# Substitutions in a minibinder against a ParB/Sulfiredoxin domain-containing protein

The target was a ParB/Sulfiredoxin domain-containing protein from Hyphomicrobiales.

Target sequence (possibly a single domain): MTTIILVNDIDSEKLEAVKSEMEKRGAPTIRAIDAGDHLIAVEGSHRLRAAEELGLAVNIEIVDVDGAVDLDTLDWDDNGWFDERIVSGREFIEGFTRNPFPAGQQVAEIEVA

Starting minibinder sequence: PSPAAIKAFRQAELDHRRSKKAISLARSYVQNLRDNKAESEEDREIYENALRKLDESERAVDAEFEQIRADFLAQ

Here is the predicted structure of the unmutated complex.
Amino acid sequence: MTTIILVNDIDSEKLEAVKSEMEKRGAPTIRAIDAGDHLIAVEGSHRLRAAEELGLAVNIEIVDVDGAVDLDTLDWDDNGWFDERIVSGREFIEGFTRNPFPAGQQVAEIEVA
Amino acid sequence: PSPAAIKAFRQAELDHRRSKKAISLARSYVQNLRDNKAESEEDREIYENALRKLDESERAVDAEFEQIRADFLAQ
Repeated sequence: MTTIILVNDIDSEKLEAVKSEMEKRGAPTIRAIDAGDHLIAVEGSHRLRAAEELGLAVNIEIVDVDGAVDLDTLDWDDNGWFDERIVSGREFIEGFTRNPFPAGQQVAEIEVA
Repeated sequence: PSPAAIKAFRQAELDHRRSKKAISLARSYVQNLRDNKAESEEDREIYENALRKLDESERAVDAEFEQIRADFLAQ
């Protein structure tokens, strides 16, 4: 089991819809930052919570600090963290550290595939 | 209290515990950056400000839960 920080609040109605779809489609792939003893999700809060509740494994794609991240491709609410559409993985990590956690962020415990 | 109220309170307890853990992990992550990656006093101030924001978030999460608990116990 791996601890992962979720970046957005969980809405109960959206969560139930995501769980229903996940039972049909299987394990999600979620982008995350490797913080050493835990992960920080950059997207997919509802998919991560749903996988936890359904006991499904999650495929994790580690954000490459030297790679480009197109913020419009993320399944997330960015809360105004960035002015740009495309940032480096390093810039994403740095943006996260400057604005850690709007209220309501939680952990999930997941199995990494 | 009703069965529905008990269930809602148990969920609020779980949410609070999950939030506290997330804040604790984030605090450790930012402290490590401050202590091991900061290359200037400006960098350290950025991380210190982040730690202050985490403390504010923890106080808000604790206050919200204490209100929920007080309302539940008053039933």

All structures and outcomes below were computed rather than measured, and remain unverified predictions.

## Trial 1

Ser19→Tyr + Ala22→Leu + Tyr47→Asn was applied to the starting design, the first incumbent. In binder helix 1, Ser19 had hydrogen-bonded to the backbone of target Gln105 and Ala22 had rested against target Gln106; in helix 2, Tyr47 had grazed target Thr97.

The variant was predicted to bind far worse and could not be placed reliably on the target. Larger side chains at positions 19 and 22 may have crowded the target loop.

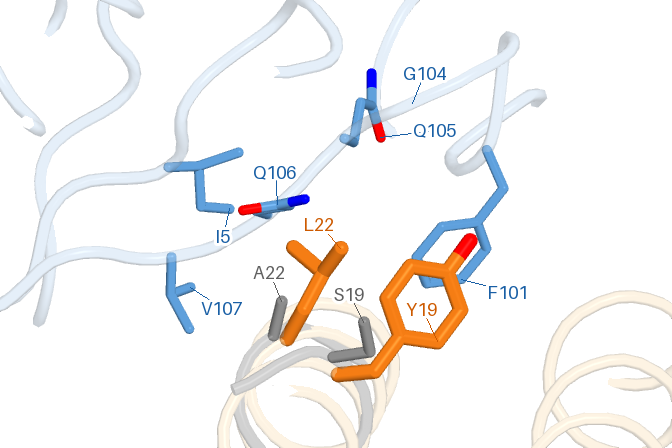
Ser19→Tyr + Ala22→Leu near target Gln105, Gln106 and Val107, with old side chains gray, new ones orange and target residues blue. Throughout, dashed lines are the polar contacts of just the one model drawn; some don't hold up in repeat predictions, and the text doesn't count them.

## Trial 2

Arg18→Lys + Lys53→Tyr altered both helices. Binder Arg18 had formed a salt bridge with target Glu52 and a backbone-to-backbone hydrogen bond with Val107, while lying against Gln106, Val107 and the like-charged Arg49. Binder Lys53 had hydrogen-bonded to target Asn99 and the Arg98 backbone.

Owing to this pair, the modelled interaction was severely undermined. Lys18 kept the backbone bond but lost the salt bridge and the packing against target Arg49, whose charge remained close. Tyr53 exchanged the hydrogen bonds for contact with target Pro100, and binder Asp15 and Ala50 lost their contacts. The shorter lysine may have reached target Glu52 poorly, although either substitution could have been responsible.

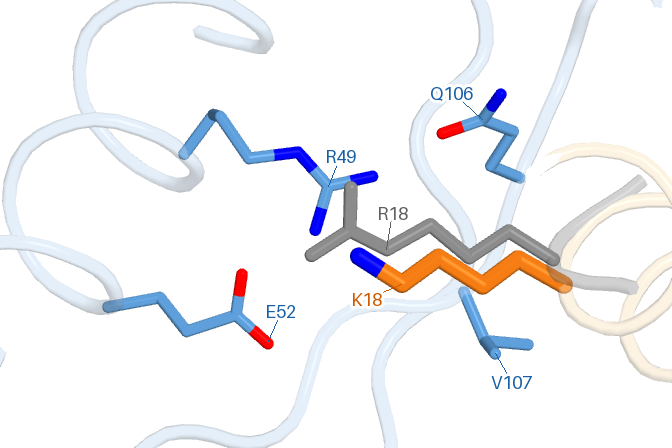
Arg18→Lys near target Arg49, Glu52, Gln106 and Val107.

## Trial 3

Ser19→Asp + Ala22→Pro + Ser57→Ala replaced the two binder residues adjoining target Gln105 and Gln106, and a helix 2 serine that had brushed target Phe101.

Against the incumbent, the computed result was far worse, and no dependable binding mode emerged. Proline lacks the amide hydrogen needed within a helix and may have distorted helix 1, while aspartate cannot donate a hydrogen bond as serine can.

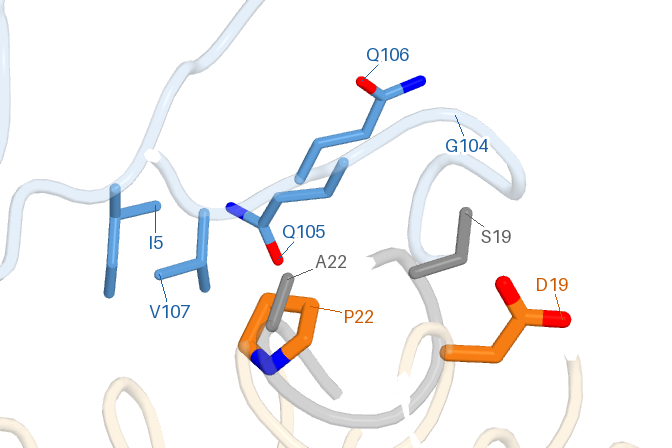
Ser19→Asp + Ala22→Pro near target Gly104, Gln105 and Gln106.

## Trial 4

Ala26→Gln + Tyr29→Phe lay farther along helix 1. Binder Ala26 had touched target Phe101, and binder Tyr29 had leaned on target Ala35, Ile40 and Thr97.

Once both were made, the predicted interaction stayed at about the level of the incumbent, which was retained. Gln26 kept the contact with target Phe101, reached Ile5 and hydrogen-bonded to Gln105. Phe29 lost target Thr97, and binder Lys53 lost its bond to target Arg98. Position 26 apparently had room for a longer side chain, with gains and losses perhaps cancelling.

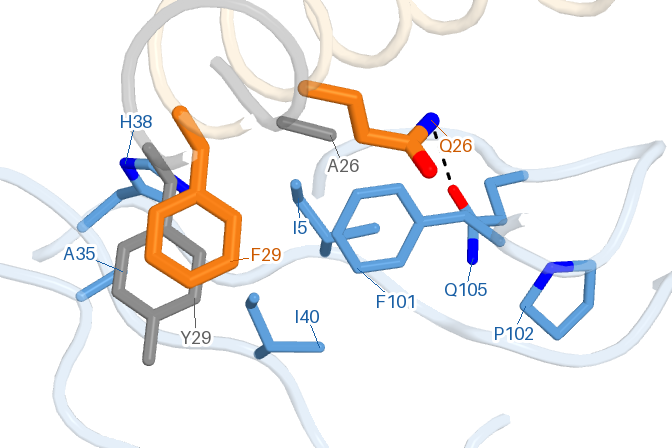
Ala26→Gln + Tyr29→Phe near target Ile5, Ala35, Ile40, Phe101 and Gln105.

## Trial 5

Lys21→Leu + Leu25→Trp + Tyr29→Leu changed successive turns of helix 1. Lys21 had contacted target Val107, Leu25 target Ile5 and His38, and Tyr29 target Ala35, Ile40 and Thr97.

This variant was expected to bind far worse, and its position on the target was uncertain. Tryptophan may have been too bulky for the site beside target Ile5 and His38, but its effect was not isolated.

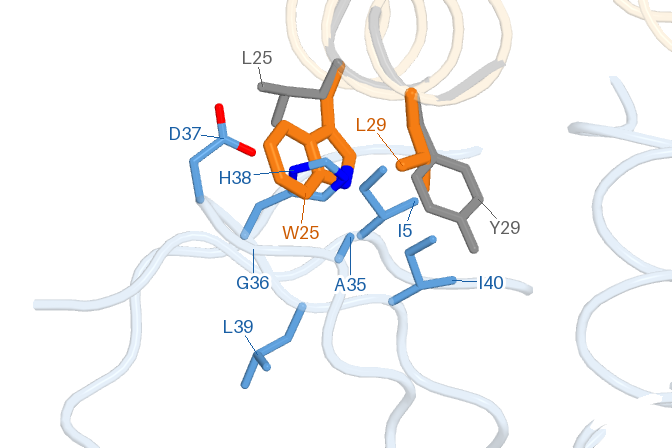
Leu25→Trp + Tyr29→Leu, superimposed on the earlier design's pose, near target Ile5, Ala35, His38 and Ile40.

## Trial 6

Leu25→Ile + Ile46→Leu + Leu54→Ala reshaped three aliphatic binder residues. The first had met target Ile5 and His38, the second Arg98, and the third Pro100.

As a result of these substitutions, the predicted interaction was weakened. Ile25 and Leu46 kept the same partners, whereas Ala54 made no lasting contact. A salt bridge appeared between binder Lys21 and target Glu109, and binder Asp15 lost its packing against target Gln106. Reduced nonpolar cover of target Pro100 was a plausible cause, though altered branching at the other positions may have contributed.

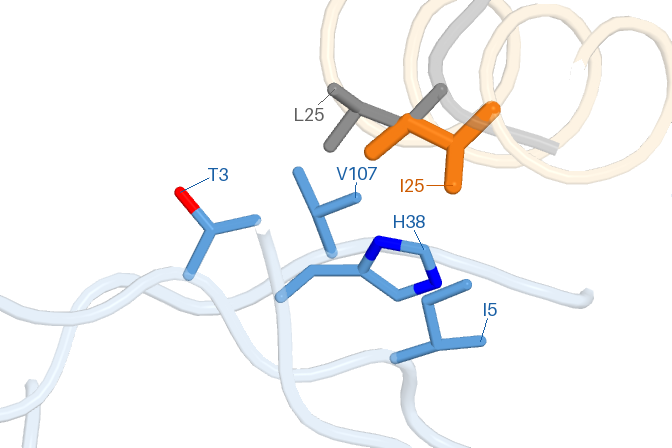
Leu25→Ile near target Thr3, Ile5, His38 and Val107.

## Trial 7

Arg18→His + Ser19→Ala replaced the binder's salt-bridge partner for target Glu52 and the serine bonded to the target Gln105 backbone.

Relative to the incumbent, predicted binding was far poorer, with no trustworthy arrangement of the complex. Histidine is short and mostly neutral, and alanine has no hydroxyl, so both polar links were probably forfeited.

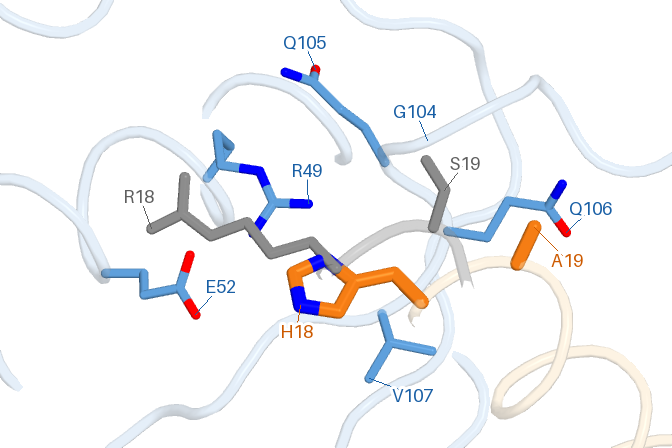
Arg18→His + Ser19→Ala near target Arg49, Glu52 and Gln105.

## Trial 8

In Arg18→Gly + Leu25→Phe, the outgoing arginine had engaged target Arg49, Glu52, Gln106 and Val107, and the leucine had sat against target Ile5 and His38.

Once these were introduced, the modelled interaction was greatly diminished, and contacts could not be assigned. Glycine offers no side chain for a salt bridge and tends to destabilize helices; the rigid phenylalanine ring may also have fitted poorly.

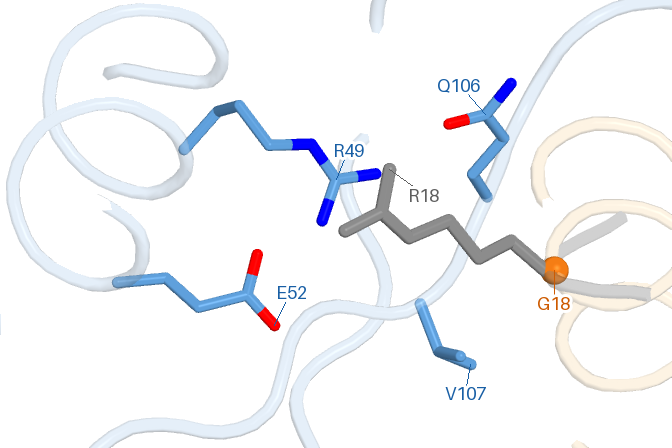
Arg18→Gly, overlaid on the earlier design's pose, near target Arg49, Glu52 and Val107.

## Trial 9

Arg18→Glu + Tyr29→Met reversed the binder charge beside target Glu52 and Arg49, and replaced the ring lying on target Ala35, Ile40 and Thr97.

The variant was computed to bind far worse and had no well-defined placement. Although glutamate might in principle pair with target Arg49, repulsion from Glu52 and the loss of arginine's reach may have mattered more. The contribution of Met29 was unresolved.

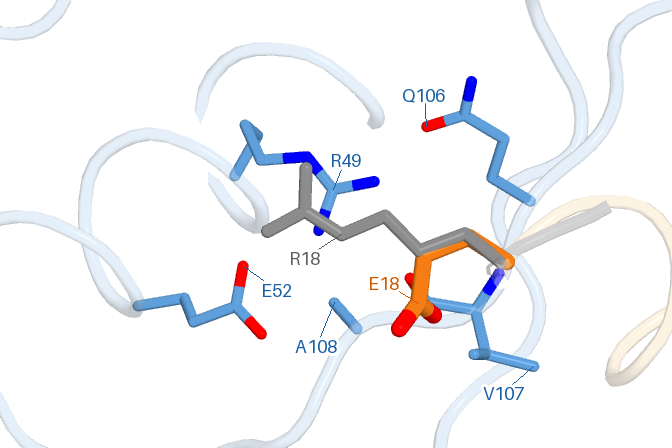
Arg18→Glu, superimposed on the earlier design's pose, near target Arg49, Glu52 and Val107.

## Trial 10

Asp15→Tyr + Lys21→Ile removed two charges from helix 1. Asp15 had touched and hydrogen-bonded to target Gln106, and Lys21 had lain against target Val107.

Because of this pair, the predicted interaction was badly undermined. No reliable complex was obtained, so contacts could not explain the result. A bulky ring beside target Gln106, or a β-branched residue within the binder helix, may have been unfavorable.

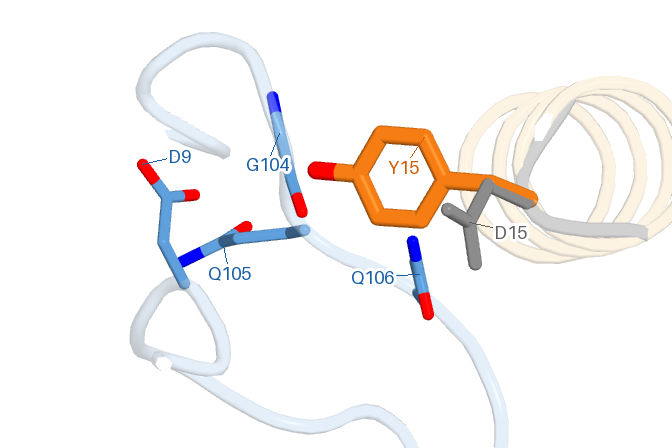
Asp15→Tyr, overlaid on the earlier design's pose, near target Asp9, Gln105 and Gln106.

## Trial 11

Asp15→Asn + Ala26→Trp neutralized the residue bonded to target Gln106 and enlarged the alanine that had touched target Phe101.

Compared with the incumbent, the variant was predicted to be better, and both substitutions were carried forward. Trp26 spread across target Ile5, Ile40, Ile93, Phe96 and Phe101 and hydrogen-bonded to Gln105. Asn15 still touched target Gln106 but made no hydrogen bond. Binder Leu33 left target Thr97, and binder Ala50 and Leu54 left target Pro100. The indole probably outweighed these losses by filling a hydrophobic recess, although it was not tested alone.

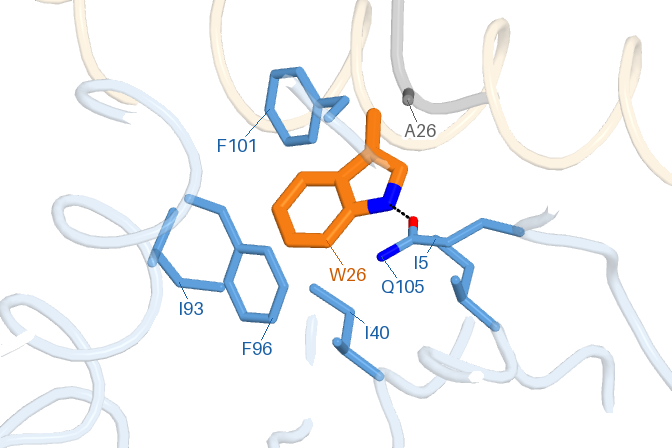
Ala26→Trp near target Ile5, Ile40, Ile93, Phe96, Phe101 and Gln105.

## Trial 12

Arg18→Tyr + Ala38→Pro was made in the new incumbent, where Arg18 still bonded to target Glu52 and Val107. Ala38, in a binder loop, had no persistent target contact.

Once the pair was in place, the computed interaction was sharply weakened. Tyr18 lay against target Arg49, Gln106 and Val107 without the salt bridge or backbone bond. Binder Trp26 lost target Ile93 and Phe101, and binder Lys37 approached the like-charged target Arg90. Aromatic packing seemed a poor replacement for the polar links, though proline may also have altered the loop.

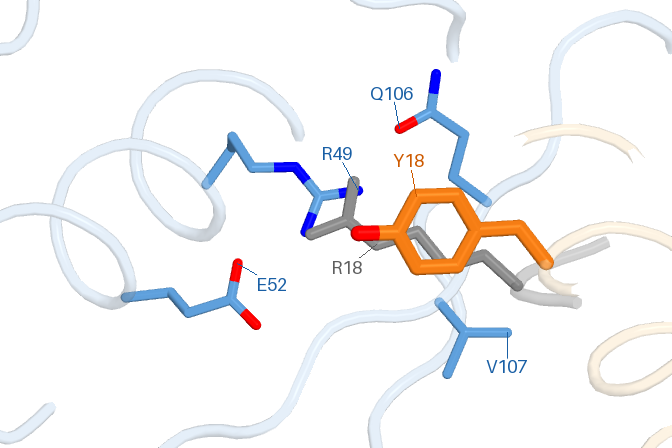
Arg18→Tyr near target Arg49, Glu52, Gln106 and Val107.

## Trial 13

Arg18→Tyr + Leu54→Phe + Val61→Leu combined the same exchange opposite target Glu52 with two in helix 2. In the incumbent, Leu54 had rested on target Phe101, and Val61 had lacked a regular partner.

This variant was predicted to bind far worse. Tyr18 retained only packing against target Gln106 and Val107, Phe54 stayed on target Phe101, and Leu61 remained unengaged. Since the helix 2 contacts were essentially unchanged, removal of the arginine was the likeliest cause.

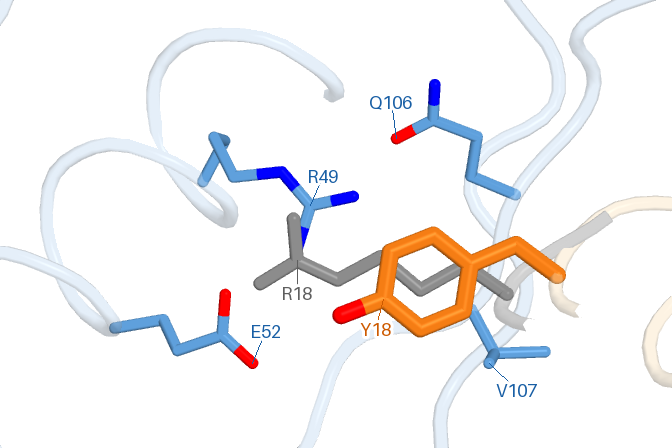
Arg18→Tyr beside target Arg49, Glu52, Gln106 and Val107.

## Trial 14

Arg18→Trp + Ala22→Lys + Lys53→His replaced the arginine paired with target Glu52, the alanine against target Gln106, and a lysine that by then only skimmed target Thr97, Arg98 and Asn99.

Due to these substitutions, the modelled interaction was severely impaired, and no credible binding geometry was found. Tryptophan cannot form a salt bridge, and lysine may have been too long for position 22.

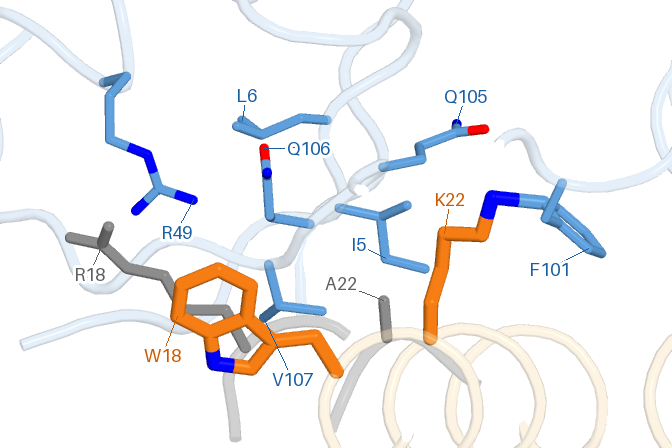
Arg18→Trp + Ala22→Lys near target Ile5, Arg49, Gln106 and Val107.

## Trial 15

Arg18→Tyr + Lys53→Arg removed the arginine facing target Glu52 and introduced one where lysine had lightly touched target Thr97, Arg98 and Asn99.

Set against the incumbent, the predicted outcome was far worse. Arg53 met target Arg98 and Asn99 and hydrogen-bonded to the Arg98 backbone. Tyr18 again lacked both polar links, and binder Ala22 lost target Gln106. The added helix 2 contacts apparently could not compensate for the losses around position 18.

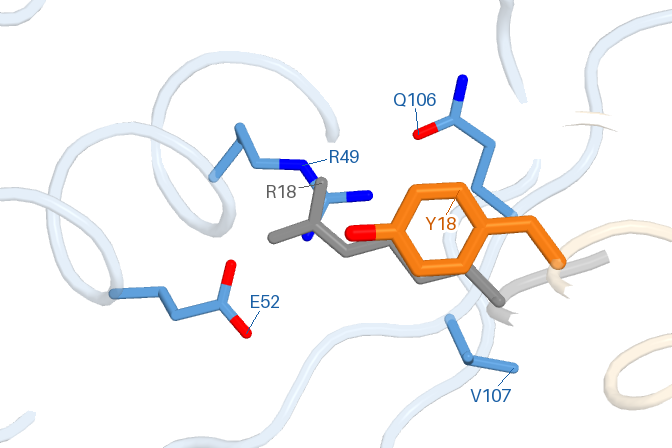
Arg18→Tyr with target Arg49, Glu52, Gln106 and Val107.

## Trial 16

Tyr29→Asn + Ser57→Ala reduced two binder side chains in size. Tyr29 had contacted target Ala35, Ile40 and Ile93, while Ser57 had only grazed target Phe101.

Once both were made, the predicted interaction was strengthened, and this variant became the incumbent. Asn29 gave up the ring's packing for a hydrogen bond to target His38. Ala57 had no consistent contact, and binder Lys37 came near the like-charged target Arg90. With binder Trp26 already covering target Ile40 and Ile93, a compact polar residue may have been more useful than a second ring. Alanine may also have stabilized helix 2.

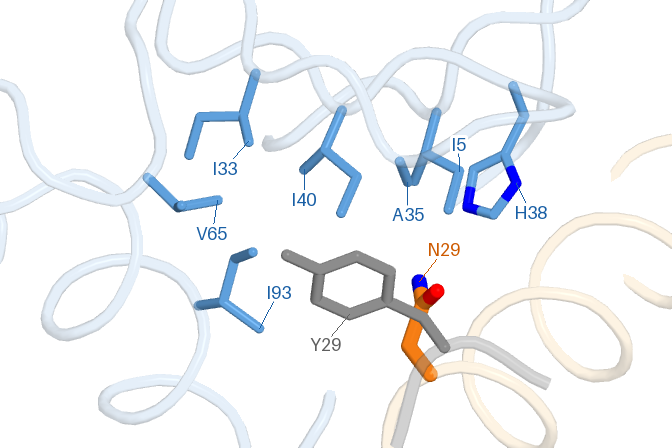
Tyr29→Asn near target Ala35, His38, Ile40 and Ile93.

## Trial 17

Arg10→Lys + Glu48→Asp exchanged one charged residue in each binder helix; neither had maintained contact with the target.

The variant was expected to bind about as well as the incumbent, which was kept. Neither new residue engaged the target steadily, and conserving charge away from the interface probably left little to change.

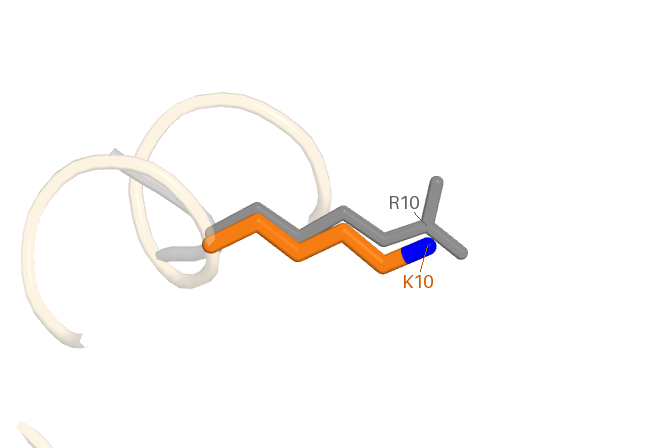
Arg10→Lys, with no target residue near enough to be drawn.

## Trial 18

Leu25→Ala + Tyr47→Phe + Lys53→Glu involved both helices. Leu25 had adjoined target Ile5 and His38, Tyr47 had hydrogen-bonded to target Glu94 and rested on Thr97, and binder Lys53 had brushed target Asn99.

Owing to this combination, the computed interaction was weakened. Ala25 kept the same neighbors, Phe47 kept target Thr97 but lost the hydrogen bond, and Glu53 made only glancing contacts. A smaller nonpolar surface at position 25, the missing hydroxyl or the charge reversal may have outweighed a new salt bridge from binder Lys21 to target Glu109.

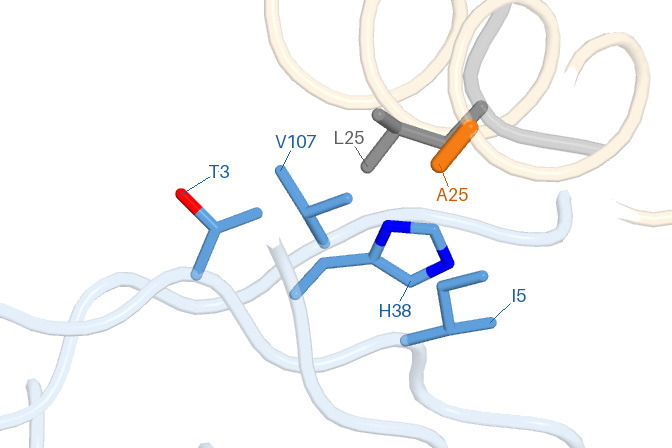
Leu25→Ala near target Thr3, Ile5, His38 and Val107.

## Trial 19

Asn15→Asp + Ser28→Gly + Val30→Ala restored the original aspartate and trimmed two other helix 1 residues. Asn15 had scarcely reached target Gln106, binder Ser28 had lacked a stable contact, and Val30 had skimmed target Thr97.

Relative to the incumbent, predicted binding was better, and all three substitutions were retained. Asp15 regained the hydrogen bond to target Gln106, and binder Ile23 met target Phe101. Binder Trp26 left target Ile93 but touched Pro100 and hydrogen-bonded to its backbone. Binder Lys37 was no longer near target Arg90, while binder Tyr47 lost its bond to target Glu94. The gain may have reflected the restored bond and a small resettling of helix 1, but no single substitution could be credited.

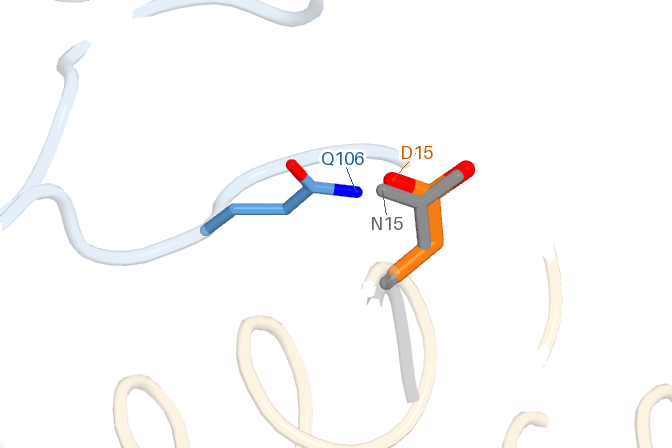
Asn15→Asp near target Gln106.

## Final design and preferences of the target

The best design overall came from trial 19 and was predicted to bind far better than the start, with a confidently modelled interface. Its net changes were Ala26→Trp + Ser28→Gly + Tyr29→Asn + Val30→Ala + Ser57→Ala.

Final sequence: PSPAAIKAFRQAELDHRRSKKAISLWRGNAQNLRDNKAESEEDREIYENALRKLDEAERAVDAEFEQIRADFLAQ

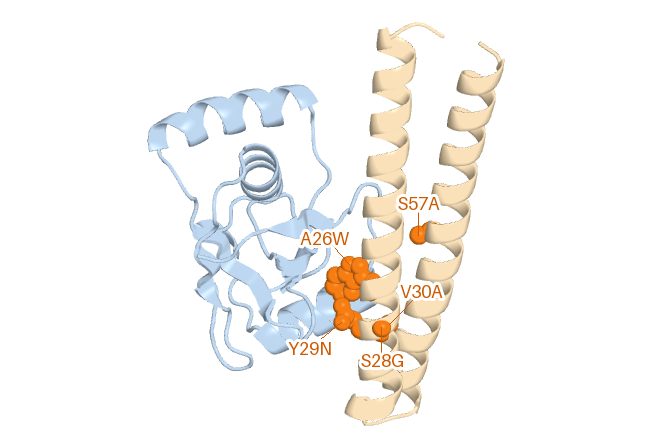
The final complex, with the target pale blue, the binder pale orange and side chains that differ from the start shown as orange spheres.

Because substitutions always came in groups, preferences at individual positions were inferred. The predictions favored an interface carried mainly by binder helix 1, with arginine at position 18 to reach target Glu52 and tryptophan at 26 to cover target Ile5, Ile40 and Phe96. Around these, they favored aspartate at 15 and asparagine at 29 for hydrogen bonds to target Gln106 and His38, the small Ser19 and Ala22 beside the target loop, Lys21 against target Val107, and a medium-sized leucine at 25. In helix 2, binder Ile46, Tyr47, Ala50, Leu54 and Ala57 supplied largely nonpolar packing along target Thr97 to Phe101, and binder Lys53 bonded to the target Arg98 backbone.

The predictions most consistently disfavored replacing binder Arg18, as every variant lacking it fared far worse, even with lysine there. They also disfavored combinations that put bulk or proline at position 22, replaced Ser19, made position 21 hydrophobic, placed an aromatic ring at 15 or 25, or cut Leu25 or Leu54 back to alanine.